The binding site on LolA, the outer membrane lipoprotein carrier protein of a Flavobacteriaceae bacterium, posed a mixed chemical problem: a binder had to cover aromatic and aliphatic side chains while accommodating the acidic and polar groups among them. All structures and outcomes described here were predicted by a model, and none was tested in the laboratory.

Target sequence: MNNNKIKSVLALFFIAIMGFSQSDQRARNLLDQVSEVYASFETMSMTFAYQLDNATEGISQKEEGTILVANDKYKLTIMGIQQLFDGTSIYTIDDLNEEVIVQDESSLDNPLNPLDIFEFHKEGYLLQWDIAQRVSGRDIRYVKLIPTQAESQSKYLLLGIDTASKHLYKIIDLGINGTDTTFTVQEFVSNTPIEPKTFVFDEDKYANYYIDRF

Starting nanobody: QVQLVESGGGLVQAGGSLRLSCAASGSFSITYSSGWYRQAPGKERELVAAINYNGNTDYADSVKGRFTISRDNAKNTVYLQMNSLKPEDTAVYYCNFAVLNIIGVFLRARLYWGKGTPVTVSS

Predicted structure:
């Protein structure tokens, strides 16, 4: 067997790997730690601020919301909308229109995963170590996630991580069409009991709404 | 995906009226805002009117008092009532919807555009 052929194959393999931008290992390690921390929680609750900006369209709006997560279930509340996932069905409750939309998770084009943001870094992104920021006595590290697919809706994401706790502080999404969003965690509590009925659609409460089932 | 279907454009005499409609269909979580833009030949696209989720409206100065934006949330439809039309209102009119898509615990903003409906105002 020709040893030059083996060495040439190995050299081409390393050149091919080096020919693609590689993710920063510090960024990958940090986000792996974040993913592990969030996977360890039985429950989570947070309040957040959501900022929507599009300078071309003159949009600059701030909203606040809450999210509860337990056992792959969630309840999101923002802008007079509630969305809850009971493990099988997704209920989008719109108080303004007095309407409920019910969808099976399996029928969606994009399956919902309540922890999906904490797994993004594992595939489909190039990771970069970005700036640090000190916020109210916390050391925040930003990691940039640059999509590798051409049809992405984002130029990149910035994830701000509290380096002591490994908790998410902020998500900044820079959209390809000039729409930018900023999600900022205001309060975070883990592993407090959440009543199971929290994620169950209350038929009696919404009996007078129009219910569209898909 | 969200699909936008525009209707109601056409040819009208100066001083006349038209009503544009834009119906949104498809999977999305929250409509944050919707509106109408226009583009005349050789000009940049400009805002005509917008309405946000809580009913607040915004109008270009050139159409205030003549145009009214409204919506029917049950139909996911936004309307533009255009009264007292002038030749300067001649343009292709585009609707848009700014929506928030829920991706797990993450909200992503998306902006969808219609294909446009031409409006011609003859003198």
């Amino acid at each position: 067997m020709n040893n030059n052929k083996i060495k040439s194959v190995l050299a081409l393999f390393f050149i091919a790997i080096m020919g693609f931008s590689q993710s920063d290992q510090r960024a990958r390690n940090l986000l792996d730690q974040v993913s592990e921390v969030y996977a360890s929680f039985e429950t989570m609750s947070m309040t957040f601020a959501y900022q929507l900006d599009n300078a071309t369209e003159g949009i600059s709006q701030k909203e606040e919301g809450t999210i509860l997560v337990a056992n792959d279930k969630y309840k999101l509340t923002i802008m007079g909308i509630q969305q809850l996932f009971d493990g099988t069905s997704i209920y989008t409750i719109d108080d303004l229109n007095e309407e409920v939309i019910v969808q099976d998770e399996s029928s969606l084009d994009n399956p919902l995963n309540p922890l999906d943001i904490f797994e993004f870094h594992k595939e489909g992104y190039l990771l970069q170590w970005d700036i640090a920021q000190r916020v109210s006595g916390r050391d925040i590290r930003y990691v940039k996630l640059i999509p590798t697919q051409a049809e992405s809706q984002s130029k990149y994401l910035l994830l701000g991580i509290d380096t002591a706790s490994k908790h998410l502080y902020k998500i900044i999404d820079l959209g390809i069409n000039g729409t930018d969003t900023t999600f900022t965690v205001q309060e975070f509590v883990s592993n407090t009991p959440i009543e199971p009925k929290t994620f169950v659609f209350d038929e009696d409460k919404y009996a007078n709404y129009y219910i569209d089932r898909f | 995906q969200v699909q936008l279907v525009e209707s109601g454009g056409g040819l009208v005499q100066a001083g006349g009226s038209l009503r544009l409609s834009c119906a949104a269909s498809g999977s999305f979580s929250i409509t944050y805002s919707s509106g109408w833009y226009r583009q005349a030949p050789g000009k940049e696209r400009e805002l005509v009117a917008a309405i946000n989720y809580n009913g607040n409206t915004d109008y270009a100065d050139s159409v205030k008092g003549r145009f009214t934006i409204s919506r029917d949330n049950a139909k996911n439809t936004v309307y533009l009532q255009m009264n007292s039309l002038k030749p300067e209102d001649t343009a292709v009119y585009y609707c848009n919807f700014a929506v928030l898509n829920i991706i797990g615990v993450f909200l992503r903003a998306r902006l969808y555009w219609g294909k446009g409906t031409p409006v011609t105002v003859s003198s």

Residues are numbered sequentially along each chain, not by an antibody scheme. Each step was made on, and compared with, the best design so far, called the incumbent. All replacements were in the binder.

## Step 1: Tyr53Trp

Tyr53Trp left the modelled likelihood of binding about the same and was not kept. In CDR2, either ring hydrogen-bonded to target Glu63 and lay against Glu63 and Met79, so the larger one found no new partner.

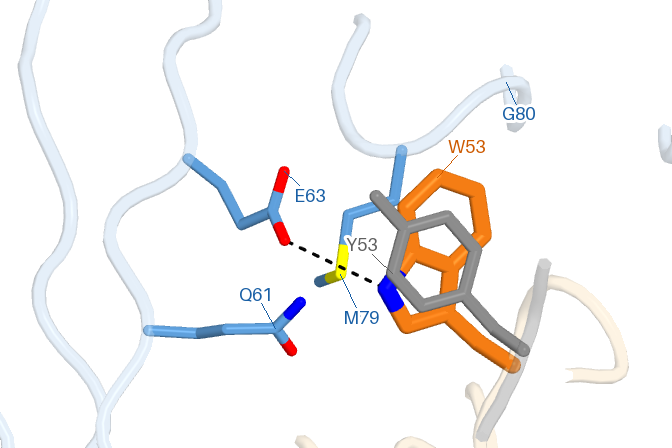
Tyr53Trp near Glu63 and Met79, with the old side chain gray, the new one orange and target residues blue. Dashes in these pictures mark polar contacts in a single prediction; the description keeps to bonds found in a majority of the models.

## Step 2: Ile30Arg + Ser33Ile

Ile30Arg + Ser33Ile, both in CDR1, made binding far more likely by the model and became the incumbent. Arg30 retained isoleucine's contacts with target Met79 and Ile81, adding Leu96, a salt bridge to Asp94 and a hydrogen bond to the Met79 backbone. Residue 33 only grazed the target before and after. Arginine's reach and charge plausibly helped, but the replacements came together and the pose shifted.

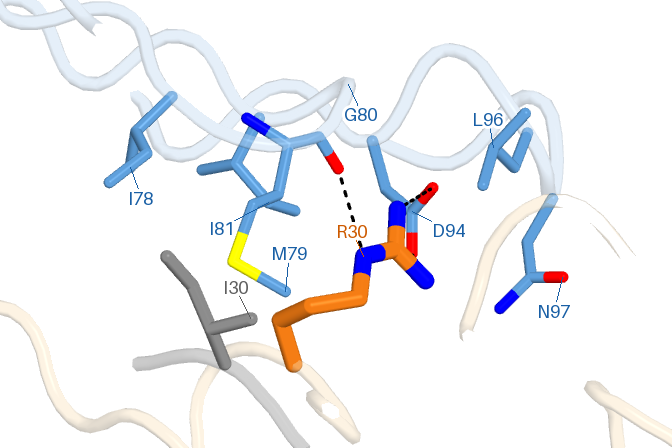
Ile30Arg with target Met79, Ile81, Asp94 and Leu96.

## Step 3: Arg108Val

With Arg108Val, predicted binding was about as likely as before, and the incumbent stayed. This CDR3 arginine had initially paired with target Asp173, but now merely brushed Tyr50, as did valine, so there seemed little to lose.

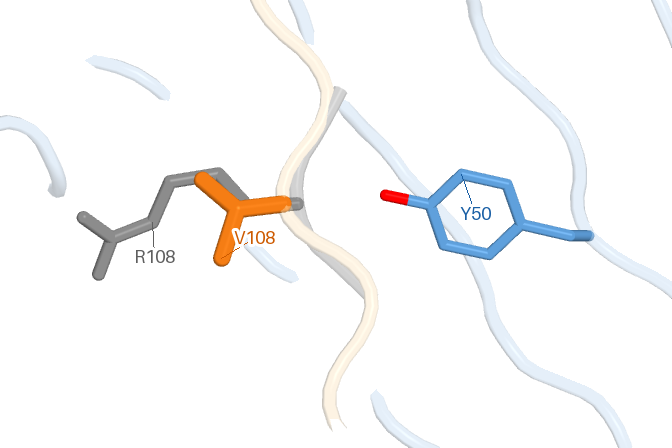
Arg108Val beside target Tyr50.

## Step 4: Tyr32Arg

Tyr32Arg was far less likely to bind, by the model, and was discarded. In CDR1, Tyr32 had touched target Tyr50, Leu52, Gln61, Glu63 and Met79, hydrogen-bonding to the backbones of Tyr50 and Gln61. The variant could not be placed reliably, so a poor fit of charge to this partly nonpolar patch remained an inference.

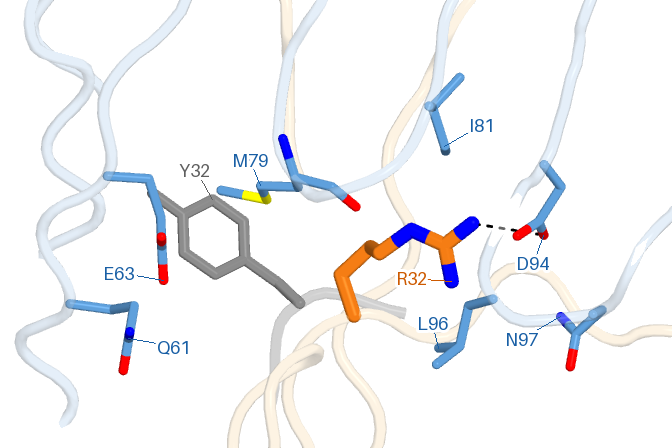
Tyr32Arg with target Gln61, Glu63 and Met79.

## Step 5: Arg30Trp

Arg30Trp sharply lowered the predicted chance of binding and was dropped. The pose moved, and tryptophan kept only the contact with target Ile81. Bulk apparently could not substitute for the Asp94 salt bridge, the Met79 backbone bond and arginine's wider packing.

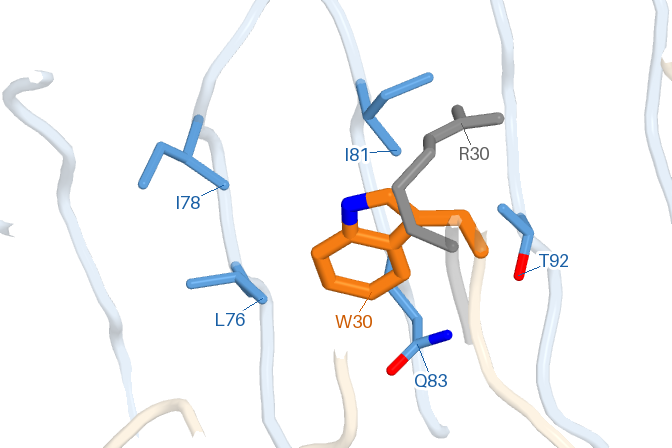
Arg30Trp near target Ile78, Ile81 and Gln83, with the old binder laid onto the new pose.

## Step 6: Tyr53Asn + Leu107Phe

The model judged Tyr53Asn + Leu107Phe far less likely to bind, leaving the incumbent in place. Asn53 bonded to the target's Met79 backbone but gave up Glu63 and Leu96. In CDR3, Phe107 kept target Phe48, Tyr50 and Leu76, exchanged Phe183 for Ile78, and lost a backbone hydrogen bond to Tyr50. The binder also shifted, separating its Arg30 from target Met79 and Ile81. Either replacement could have been responsible.

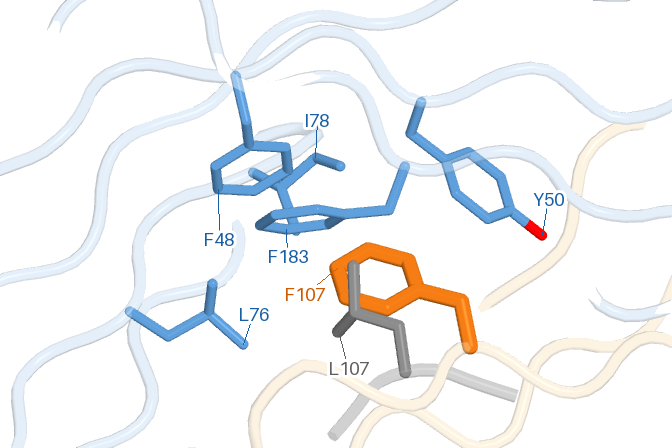
Leu107Phe among target Phe48, Tyr50, Leu76, Ile78 and Phe183.

## Step 7: Tyr32His

Tyr32His made predicted binding far less likely and was rejected. As with arginine, no dependable arrangement of the complex emerged. The smaller, more polar ring may have been a poor cover for target Leu52 and Met79.

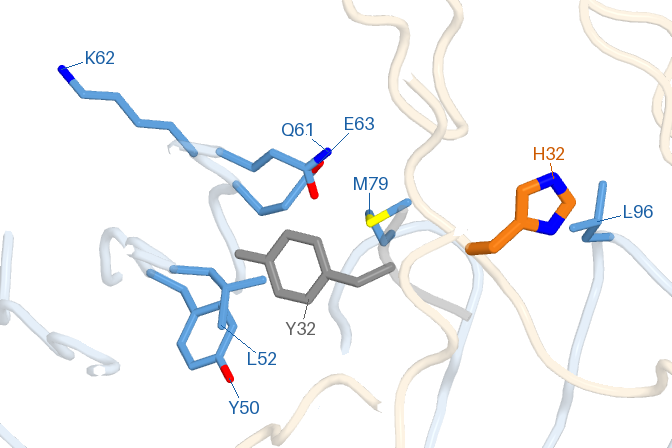
Tyr32His with target Tyr50, Leu52, Gln61 and Met79.

## Step 8: Tyr53Trp

Tyr53Trp, now on the Arg30 and Ile33 background, was more likely to bind by the model and was carried forward. Tryptophan preserved tyrosine's hydrogen bond to target Glu63 and its packing with Glu63, Met79 and Leu96, so its own partners did not explain the gain. Elsewhere, binder Ile33 settled against target Gln61, and binder Leu100 against Met79. The contrast with step 1 suggested that a replacement's value depended on its surroundings.

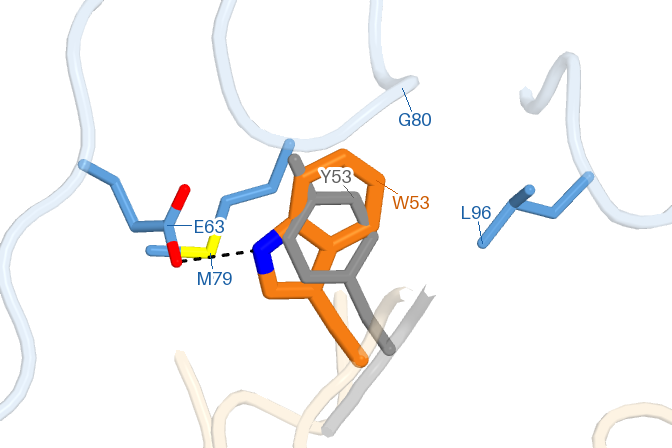
Tyr53Trp with target Glu63, Met79 and Leu96.

## Step 9: Arg30His + Val105Trp

Binding became less likely in the model with Arg30His + Val105Trp, and neither was kept. In CDR3, Trp105 retained target Ile67, Tyr74 and Pro114, adding Ile117 and a bond to the Pro114 backbone. His30 still bonded to the Met79 backbone but lost Asp94 and Leu96, which may have outweighed those additions.

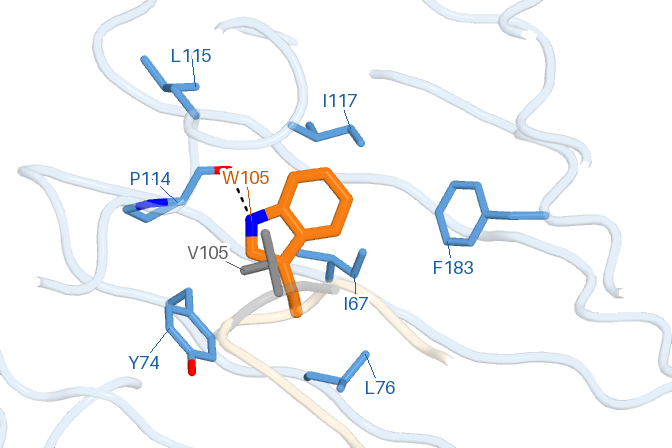
Val105Trp among target Ile67, Tyr74, Pro114 and Ile117.

## Step 10: Arg30Tyr + Arg110Met

Arg30Tyr + Arg110Met was predicted to be far less likely to bind and was set aside. Tyr30 held target Met79 and Ile81 without reaching Asp94 or Leu96. In CDR3, Met110 rested on target Gln153 where arginine had paired with Asp173. Binder Arg108 took over that salt bridge, making position 30 the likelier cause.

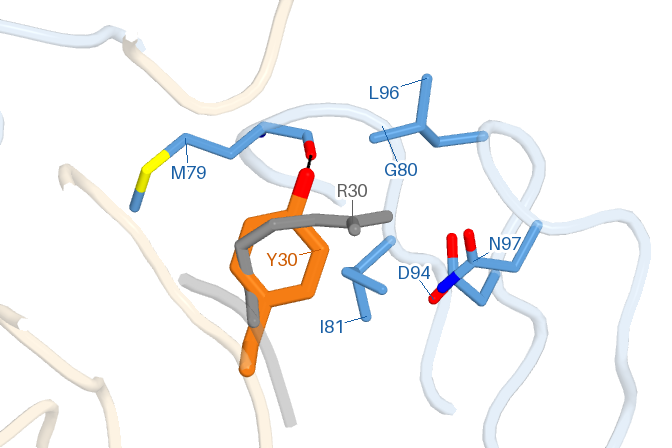
Arg30Tyr with target Met79, Ile81 and Asp94.

## Step 11: Ile33Val + Arg110Gly

Ile33Val + Arg110Gly reduced the modelled likelihood of binding, so the incumbent stood. The shorter Val33 only skimmed target Ile59 and Gln61, while Gly110 lost the Asp173 salt bridge and found no lasting partner. Poorer packing or a more flexible CDR3 could each have contributed.

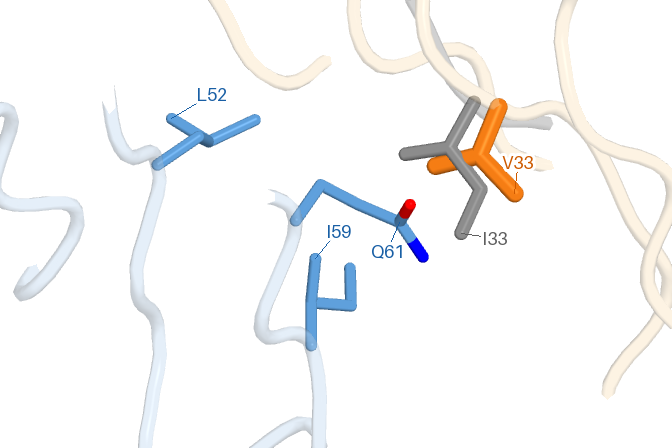
Ile33Val near target Leu52, Ile59 and Gln61.

## Step 12: Ser29Thr + Arg110Leu

Ser29Thr + Arg110Leu made little difference to the predicted chance of binding and was not adopted. Thr29 in CDR1 made fuller contact with target Ile81, and Leu110 traded the Asp173 salt bridge for contact with Gln153. That bridge thus looked dispensable, unless the new packing compensated.

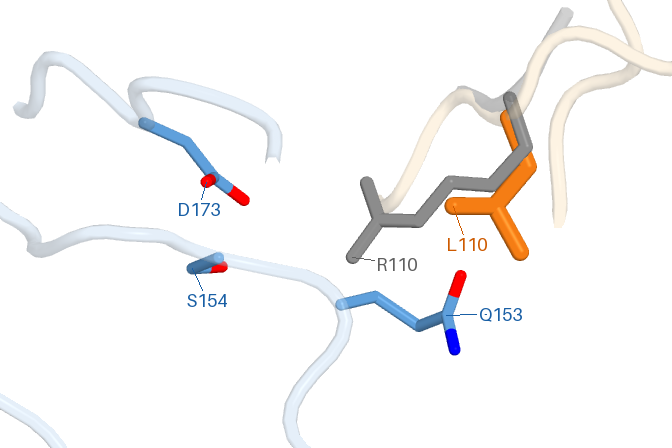
Arg110Leu with target Gln153, Ser154 and Asp173.

## Step 13: Tyr32Ile + Phe106Tyr

By the model, Tyr32Ile + Phe106Tyr was more likely to bind, and it became the incumbent. Ile32 covered target Leu52, Gln61 and Met79 without tyrosine's hydrogen bonds, suggesting that nonpolar packing was what this position needed. In CDR3, Tyr106 stayed against target Ile117 and Phe120, left Asp116, and hydrogen-bonded to Asp173, as its added hydroxyl allowed. Binder Asn52 also gained a bond to Gln61. Neither replacement was tried alone.

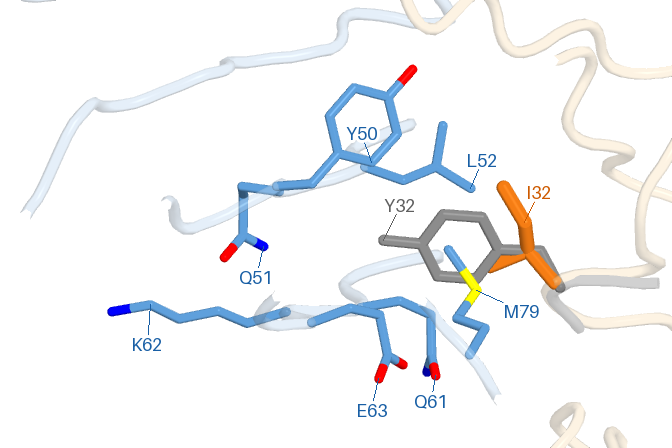
Tyr32Ile with target Leu52, Gln61 and Met79.

## Step 14: Leu100Gln

Leu100Gln came out less likely to bind in the model and was dropped. This CDR3 leucine had touched target Tyr50 and Met79, whereas glutamine kept only Tyr50. Despite new hydrogen bonds elsewhere in the loop, an amide seemed ill suited to this nonpolar spot.

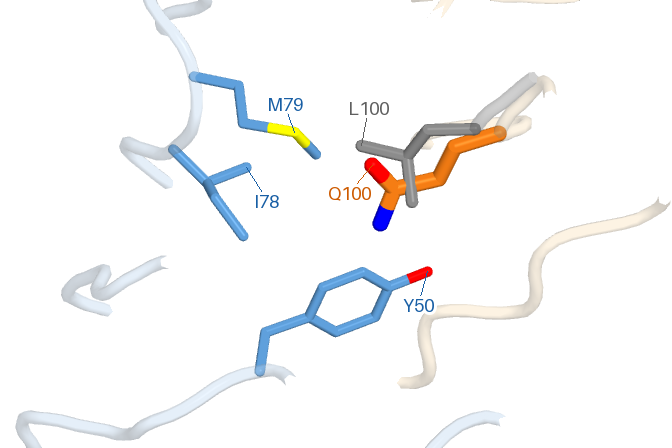
Leu100Gln near target Tyr50, Ile78 and Met79.

## Step 15: Val105Ile

The computed likelihood of binding held steady with Val105Ile, and valine stayed. Isoleucine kept target Ile67 and Pro114 but lost Tyr74, so the extra carbon brought no evident benefit.

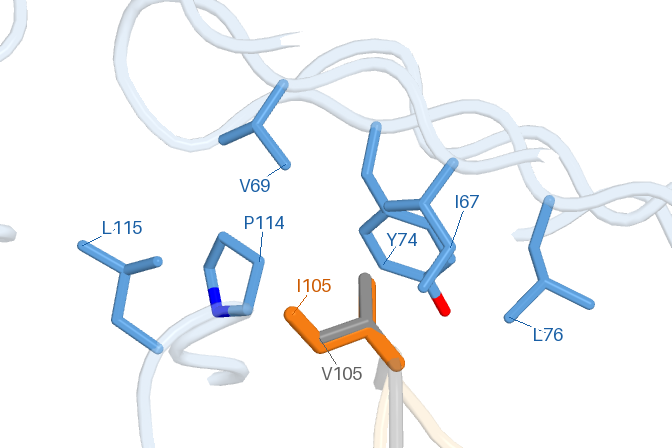
Val105Ile among target Ile67, Tyr74 and Pro114.

## Step 16: Ile33Ser

Ile33Ser, a return to the starting residue, made binding less likely by the model and was not kept. Serine hydrogen-bonded to target Gln61 instead of packing against it, while binder Ile32 lost target Leu52 and framework Tyr37 lost target Glu57. Isoleucine's bulk probably helped to seat this face of the binder.

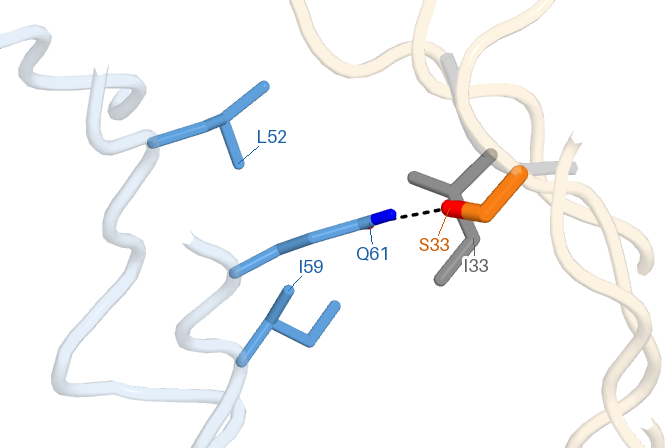
Ile33Ser near target Leu52, Ile59 and Gln61.

## The resulting design

The best design carried Ile30Arg + Tyr32Ile + Ser33Ile + Tyr53Trp + Phe106Tyr. By the model, it was far more likely to bind than the start, and its interface was predicted with confidence.

Final sequence: QVQLVESGGGLVQAGGSLRLSCAASGSFSRTIISGWYRQAPGKERELVAAINWNGNTDYADSVKGRFTISRDNAKNTVYLQMNSLKPEDTAVYYCNFAVLNIIGVYLRARLYWGKGTPVTVSS

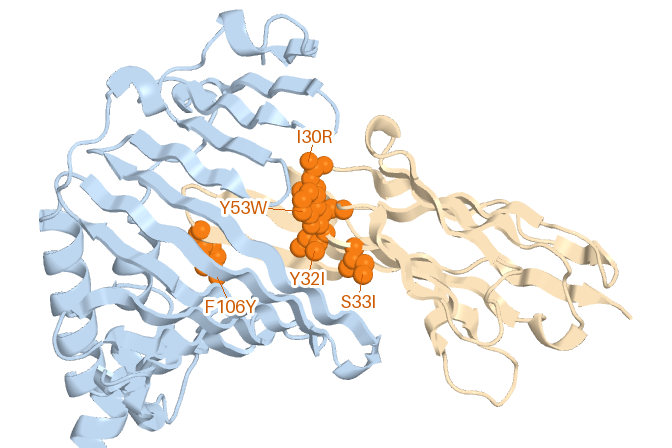
The final complex, with the target pale blue, the binder pale orange and side chains that differ from the start as orange spheres.

The predictions favored a largely hydrophobic CDR3: Leu100 against target Tyr50 and Met79, Val105 against Ile67 and Pro114, Leu107 among Phe48, Leu76 and Phe183, and Tyr106 combining ring packing with a bond to Asp173. Binder Ile102 and the framework's Tyr37, Arg45 and Trp113 also made contacts but were never varied.

Around target Met79 and Gln61, the model preferred arginine at binder position 30 to reach Asp94, substantial nonpolar side chains at 32 and 33, and an aromatic hydrogen-bond donor at 53 for Glu63. Binder positions 108 and, less certainly, 110 tolerated some change. The predictions argued against aromatic residues at 30, arginine or histidine at 32, smaller side chains at 33 and a polar amide at 100.